The target is a GyrI-like domain-containing protein from Bacillus.

Target sequence: MEIQVVTLQPKKVVGIGWTGPYSELHHIPKLFDELAGREQDIQKRKGTSYICPFHDRKTDFTYYVTVEVEAFDRVPEGMVALDLPAQTYASTTFHGHAKDVQEAYVTVFRWMEEQGYKKDYHALSLEIYHEEDEDINRSEDERKFDLYVPLIK

Starting minibinder: EEELEEEAEEIIEEFEDDDELLAAYMKSFLVIFIFFYFSSKSSSFKNPSMKKEYKRMIKFFSILVEKYEKKILNQ

Predicted complex (target, then binder):
């Protein structure tokens, strides 16, 4: 697994957010269906990826399922608009068996520590799912997505 | 069951001195839940062992979260 330091330019995203306790994480996957069923209502969509910003705190967790837009026109009812700032990340592409995802996260955090980086707890992490990887992500065996962990040098 | 309780306790102990890494481990269950959710939709959900594995995972995660929350409160 190759890890890189990258700086992403600002992005505008629109989608559905969820905040709740860790005991309710298993309800988050349905947000993907909720967004997919309403994504045609989102104006000026840019690209085809799902961008999933998230913030993990000690006692609760916030996760968004969104798409990128060129501008915020009319935000559909029940959706949110987020301005993601320019931000530097430790970035990797995960591709493998779903059971190995836990080790991938640990590996990224360990790598950051070894390089002298700290996680930026004031910034959102990102998981990005690309359309071309849909067949992999619908399989019973593997998952593929890009992980972005915000960092401070 | 008792096996799941012991397994969850071992996880909590493994990350005892690193709350950030434990939180990352807890969050990684989200990707596994996404995996099972989409697997249940795109492939015929006729595999009984996969349904059983999913239910076991949910129960294990529930036990683990309870221990995690107790650990965080006792700081």
């Amino acid at each position: 697994m190759e890890i890189q330091v990258v700086t992403l330019q600002p992005k505008k995203v629109v989608g559905i957010g969820w905040t709740g306790p860790y005991s309710e994480l298993h309800h988050i996957p349905k947000l993907f269906d909720e967004l997919a069923g309403r994504e045609q209502d989102i104006q000026k969509r840019k690209g085809t990826s799902y961008i999933c910003p998230f913030h993990d705190r000690k006692t609760d967790f916030t996760y968004y399922v969104t798409v990128e837009v060129e501008a915020f026109d009319r935000v559909p009812e029940g959706m949110v608009a987020l301005d993601l700032p320019a931000q530097t990340y430790a970035s990797t592409t995960f591709h493998g068996h779903a059971k190995d995802v836990q080790e991938a996260y640990v590996t990224v955090f360990r790598w950051m520590e070894e390089q002298g980086y700290k996680k930026d707890y004031h910034a959102l992490s990102l998981e990005i799912y690309h359309e071309e990887d849909e067949d992999i992500n619908r399989s019973e065996d593997e998952r593929k997505f890009d992980l972005y962990v915000p960092l401070i040098k | 069951e008792e096996e799941l309780e012991e397994e969850a306790e071992e996880i909590i102990e493994e990350f005892e001195d690193d709350d950030e890494l434990l939180a990352a481990y807890m969050k990684s269950f989200l990707v596994i839940f996404i995996f099972f959710y989409f697997s249940s939709k795109s492939s015929s959900f006729k595999n009984p062992s996969m349904k059983k594995e999913y239910k076991r995972m949910i129960k294990f995660f529930s036990i683990l979260v309870e221990k995690y929350e107790k650990k965080i409160l006792n700081q």

All structures here are computed, and every effect on binding is an estimate that no experiment has tested.

The first design changes the binder's first helix with F15L, and honestly, the prediction looks like a wash. Neither phenylalanine nor leucine keeps steady contact with the target, so there is probably little to gain or lose. The starting design remains the incumbent, the best so far.

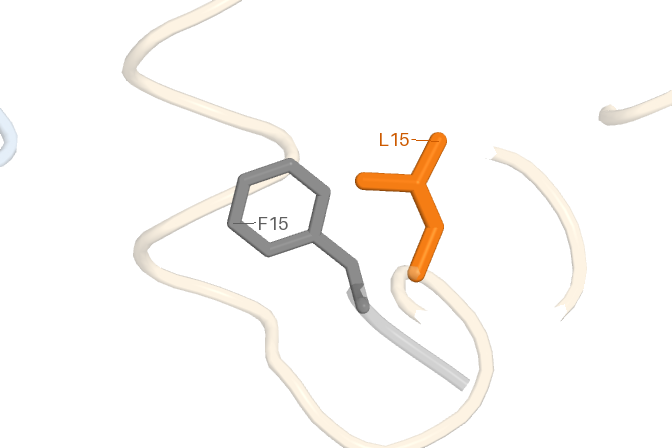
F15L, with the old binder laid onto the new pose, the old side chain gray and the new one orange; target residues, blue in these close-ups, are too distant to appear. Here and below, any dashes link polar atoms that lie close in one sampled model; the description keeps to bonds found in a majority of the models.

With L30K+F33V in place, predicted binding falls. In the incumbent's second helix, Leu30 nestles against the target's Ile28, Phe61 and Tyr63, while Phe33 leans on its His26. The variant has no reliable docking position. A charge in a greasy patch and the loss of an aromatic ring could both hurt, and the pair is dropped.

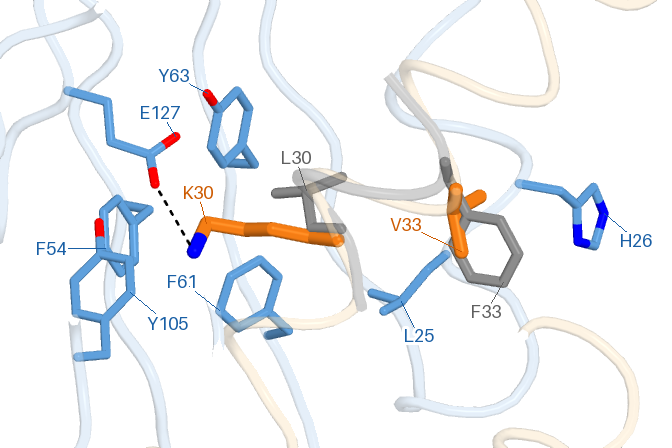
L30K+F33V near the target's His26, Phe61 and Tyr63.

Modeled engagement of the target by the L21D variant intensifies sharply. Leu21, in the second helix, lay against the target's Val106 and Phe109. Aspartate instead hydrogen-bonds to the target's Tyr121, taking over from the binder's Glu20, which joins Asp19 against the target's Lys58. The benefit may come from this end of the helix settling differently, more than from any one bond. L21D becomes the incumbent.

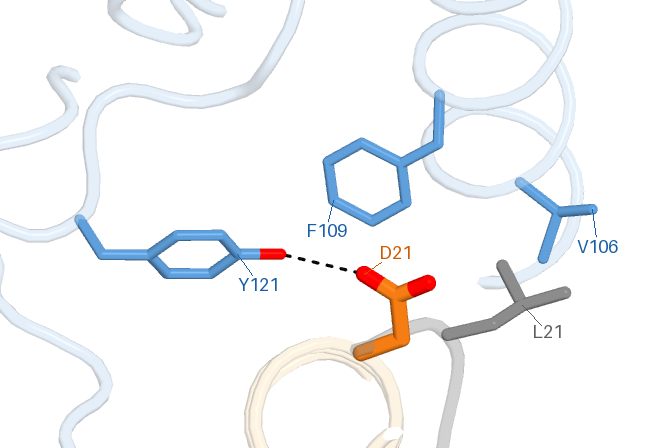
L21D with the target's Val106, Phe109 and Tyr121.

The E53A mutant looks like a big step backward in the model. Glu53, on the binder's third helix, rests against the target's Lys99, and with alanine there the complex can no longer be placed with confidence. An acid beside a lysine is a plausible help, though that contact hardly explains so large a loss. Glu53 stays.

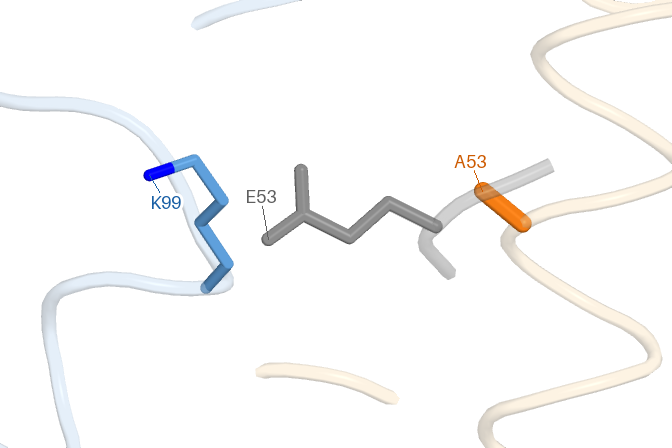
E53A laid onto the earlier design's pose, beside the target's Lys99.

With K27I in place, computed binding drops steeply. The binder's Lys27 lies along the target's Phe54, Asp56 and Phe61, and its tip makes a hydrogen bond to Tyr105 and a salt bridge to Glu127. Isoleucine keeps the packing and adds the target's Tyr22, but cannot make those polar links. In this setting, the extra packing apparently fails to compensate, and the incumbent stands.

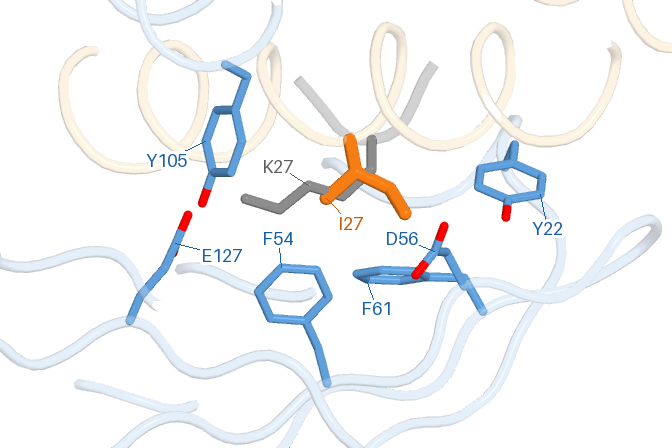
K27I among the target's Tyr22, Phe54, Asp56, Phe61, Tyr105 and Glu127.

Predicted engagement by the Y37R variant wanes badly. Tyr37, on the second helix, covers the target's Pro29 and Lys30 and hydrogen-bonds to its Asp33. Arginine could in principle pair with that aspartate, but the model finds no dependable arrangement of the complex. The ring's broad surface probably matters, and tyrosine is kept.

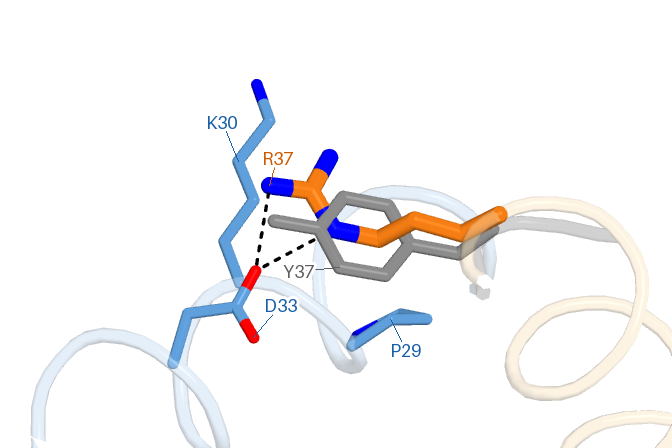
Y37R beside the target's Pro29, Lys30 and Asp33.

Honestly, the I72Y mutant looks like a major setback for predicted binding. Ile72, late in the third helix, only grazes the target's Lys58 and Thr59, and tyrosine finds no lasting contact at all. The binder's Tyr68 also leaves the target's Tyr22, although Leu73 reaches the target's Thr59. The larger ring may unsettle this end of the helix, and it is not carried forward.

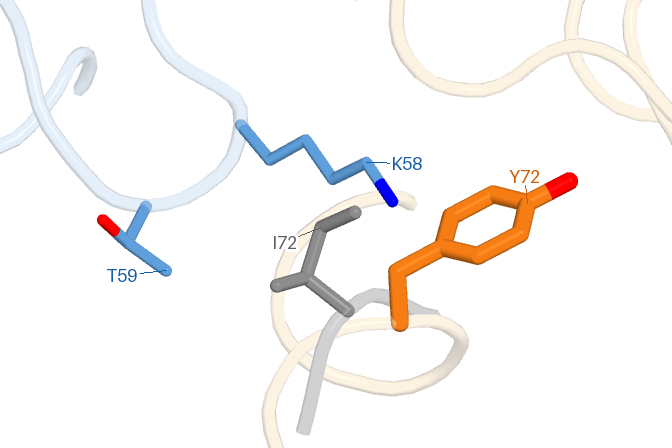
I72Y near the target's Lys58 and Thr59.

With V31P in place, binding is predicted to rise. Proline touches the same target residues as valine, Ala98 and Val101, while the binder loses some contacts elsewhere, including Asp21's hydrogen bond to the target's Tyr121. The contacts do not explain the gain. Proline often bends a helix, which might suit the middle of the second helix here. V31P joins L21D in the incumbent.

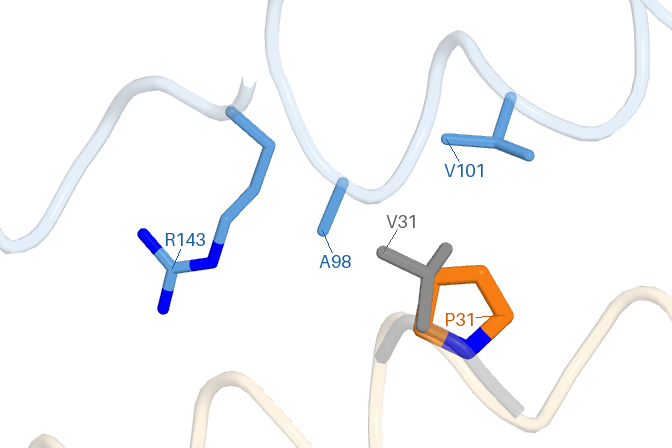
V31P with the target's Ala98, Val101 and Arg143.

Engagement by the A23L variant weakens greatly in the model. The binder's Ala23 just brushes the target's Tyr22, Asp56, Arg57 and Lys58, and leucine presses against them all. Meanwhile the binder's Lys27 comes off the target's Asp56, and Ser28 loses its hydrogen bond to the target's Gln102. With these neighbors, the added bulk seems to disturb the helix's fit. The incumbent is unchanged.

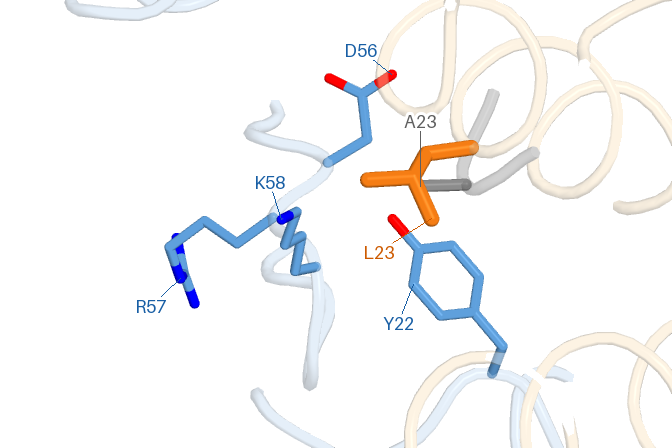
A23L against the target's Tyr22, Asp56, Arg57 and Lys58.

The A23L+K27I mutant looks like an improvement in predicted binding. Leu23 now rests only on the target's Tyr22. Ile27 gives up lysine's salt bridge to the target's Glu127 but packs against Phe54, Asp56, Phe61 and Tyr105, and the binder's Leu30 extends to the target's Phe54 and Glu127.

Each change did much worse separately. They sit one helical turn apart, so they may find a shared fit that neither reaches alone. Pro31 may also contribute, since K27I by itself was tried before it arrived. Both changes enter the incumbent.

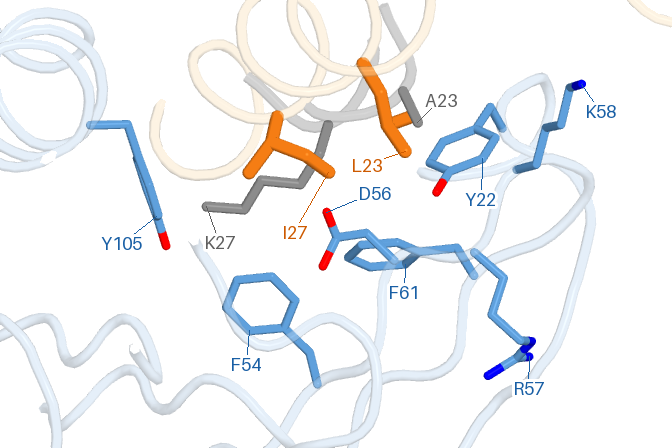
A23L+K27I with the target's Tyr22, Phe54, Asp56, Phe61 and Tyr105.

With I58Y in place, expected binding falls a long way. Ile58, in the binder's third helix, has no regular partner on the target, whereas tyrosine reaches the target's His26. But the binder's Leu30 loses the target's Phe54 and Glu127, and Asn47 loses its Glu140. The new contact appears to cost a better fit elsewhere, so Ile58 stays.

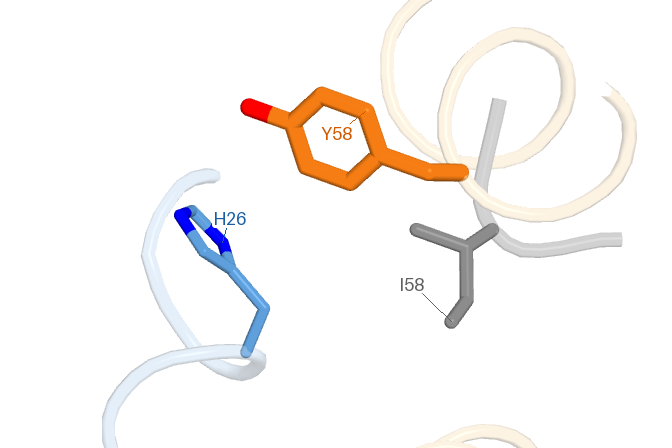
I58Y beside the target's His26.

Computed engagement by the L30V+Y37R variant declines. The shorter Val30 still touches the target's Phe61 and Tyr63 but misses Ile28, Phe54 and Glu127. Arg37 forms a salt bridge with the target's Asp33 and keeps its Pro29, but loses Lys30. Either change could be responsible, though both fit the idea that these sites need broad nonpolar contact. Neither is kept.

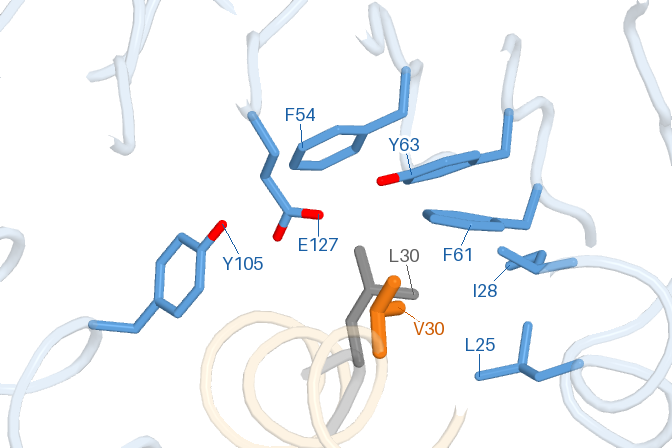
L30V among the target's Ile28, Phe54, Phe61, Tyr63 and Glu127.

Honestly, the M57F mutant looks like a step backward in the prediction. Met57 reaches from the third helix to the target's Gln102, a contact phenylalanine does not hold, and the binder's Leu30 and Ile32 also lose some packing. A flexible chain may suit this spot better than a rigid ring. The incumbent keeps its methionine.

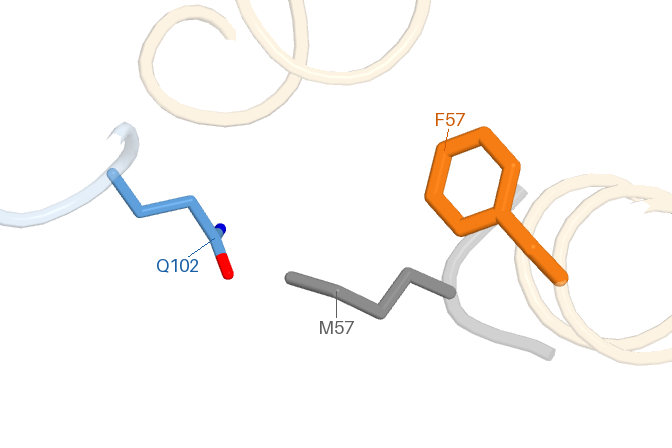
M57F near the target's Gln102.

With S28G+F29S in place, modeled binding goes down. In the second helix, Ser28 hydrogen-bonds to the target's Gln102 and Phe29 lies against it, while their smaller replacements merely skim the surface. The binder's Ile27, Leu30 and Pro31 lose contacts too. This design cannot separate the missing hydrogen bond from the missing ring, and it is set aside.

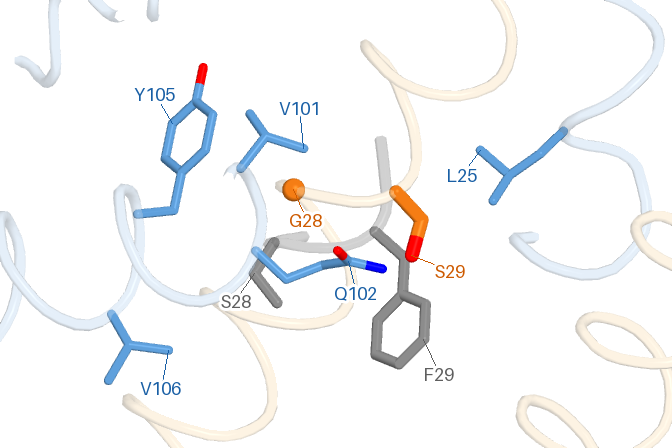
S28G+F29S near the target's Leu25, Val101, Gln102 and Tyr105.

Engagement by the E2K variant is predicted to stay about the same. Neither side chain at the start of the first helix has a steady target contact, which likely explains why reversing the charge matters so little. The incumbent stays.

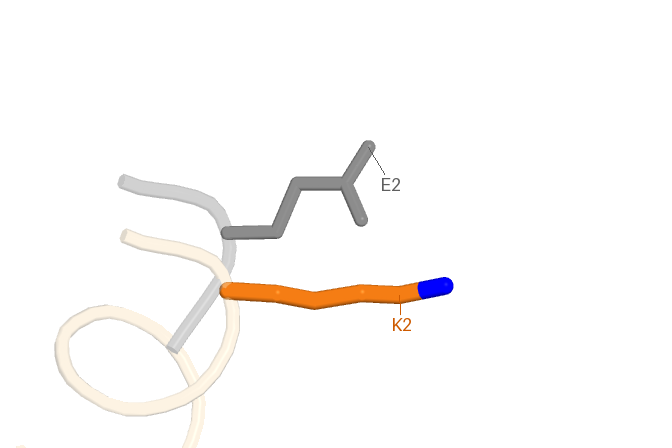
E2K, with no target residue close enough to be drawn.

The A24M mutant looks like a wash in the model. Alanine at this second-helix position already touches the target's Phe109, and methionine does the same without finding another partner. There seems to be room for a longer side chain but no reward for it, so Ala24 remains.

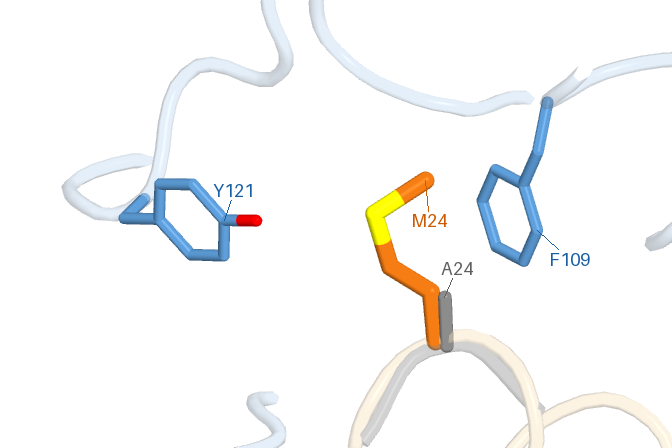
A24M with the target's Phe109 and Tyr121.

With S28G in place, predicted binding falls. Glycine loses serine's hydrogen bond to the target's Gln102, and the binder's Leu30 slips off the target's Phe54, Phe61 and Glu127. Removing the serine is thus costly even with Phe29 intact, perhaps both because the bond is gone and because glycine loosens helices. The incumbent holds.

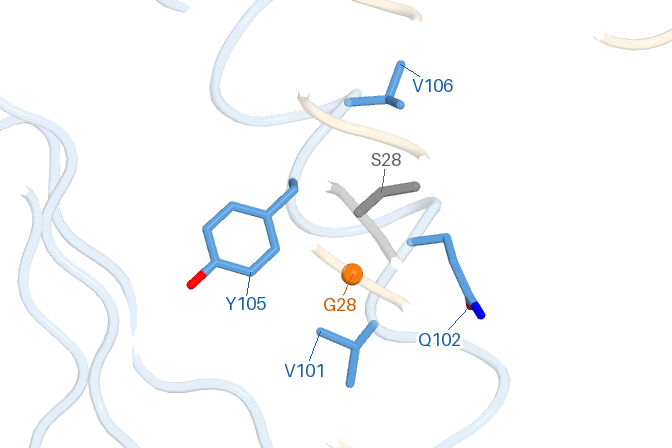
S28G near the target's Val101, Gln102, Tyr105 and Val106.

The best design overall is L21D+A23L+K27I+V31P, with a confidently modeled interface and much better predicted binding than the start.

Final sequence: EEELEEEAEEIIEEFEDDDEDLLAYMISFLPIFIFFYFSSKSSSFKNPSMKKEYKRMIKFFSILVEKYEKKILNQ

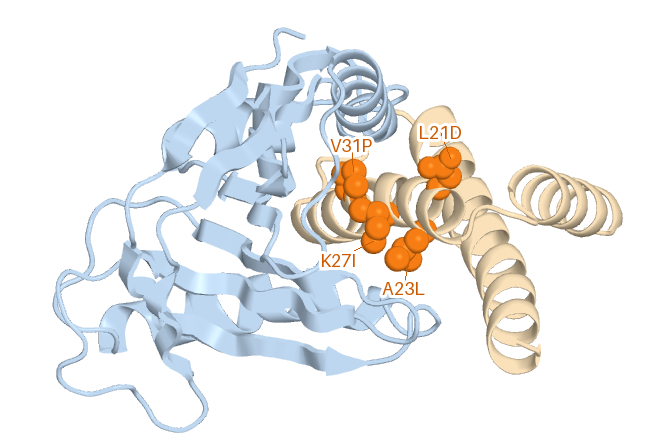
The final complex, with the target pale blue, the binder pale orange and the side chains that differ from the start as orange spheres.

The predictions favor a largely hydrophobic second helix laid against the target's aromatic residues. Leu30 suits the patch around the target's Ile28, Phe54, Phe61 and Tyr63, and Leu23 and Ile27 are favored together beside its Tyr22, Phe54 and Phe61. Proline is preferred to valine at binder position 31, against the target's Val101. The binder's Phe33, Ile34, Phe35 and Phe38 extend this nonpolar face, though none was changed alone.

Among the polar contacts, the predictions favor Ser28 for the target's Gln102 and Tyr37 for its Asp33 and neighboring Pro29 and Lys30. Aspartate beats leucine at binder position 21, even though its hydrogen bond does not persist. On the third helix, Glu53 and the flexible Met57 are worth keeping.

The models argue against larger aromatic rings at binder positions 57, 58 and 72, glycine at 28, arginine at 37, and either A23L or K27I alone in the settings tried. Designs that shorten or charge Leu30 also fare worse, though always alongside another change. Positions 2, 15 and 24 appear indifferent to the swaps tested.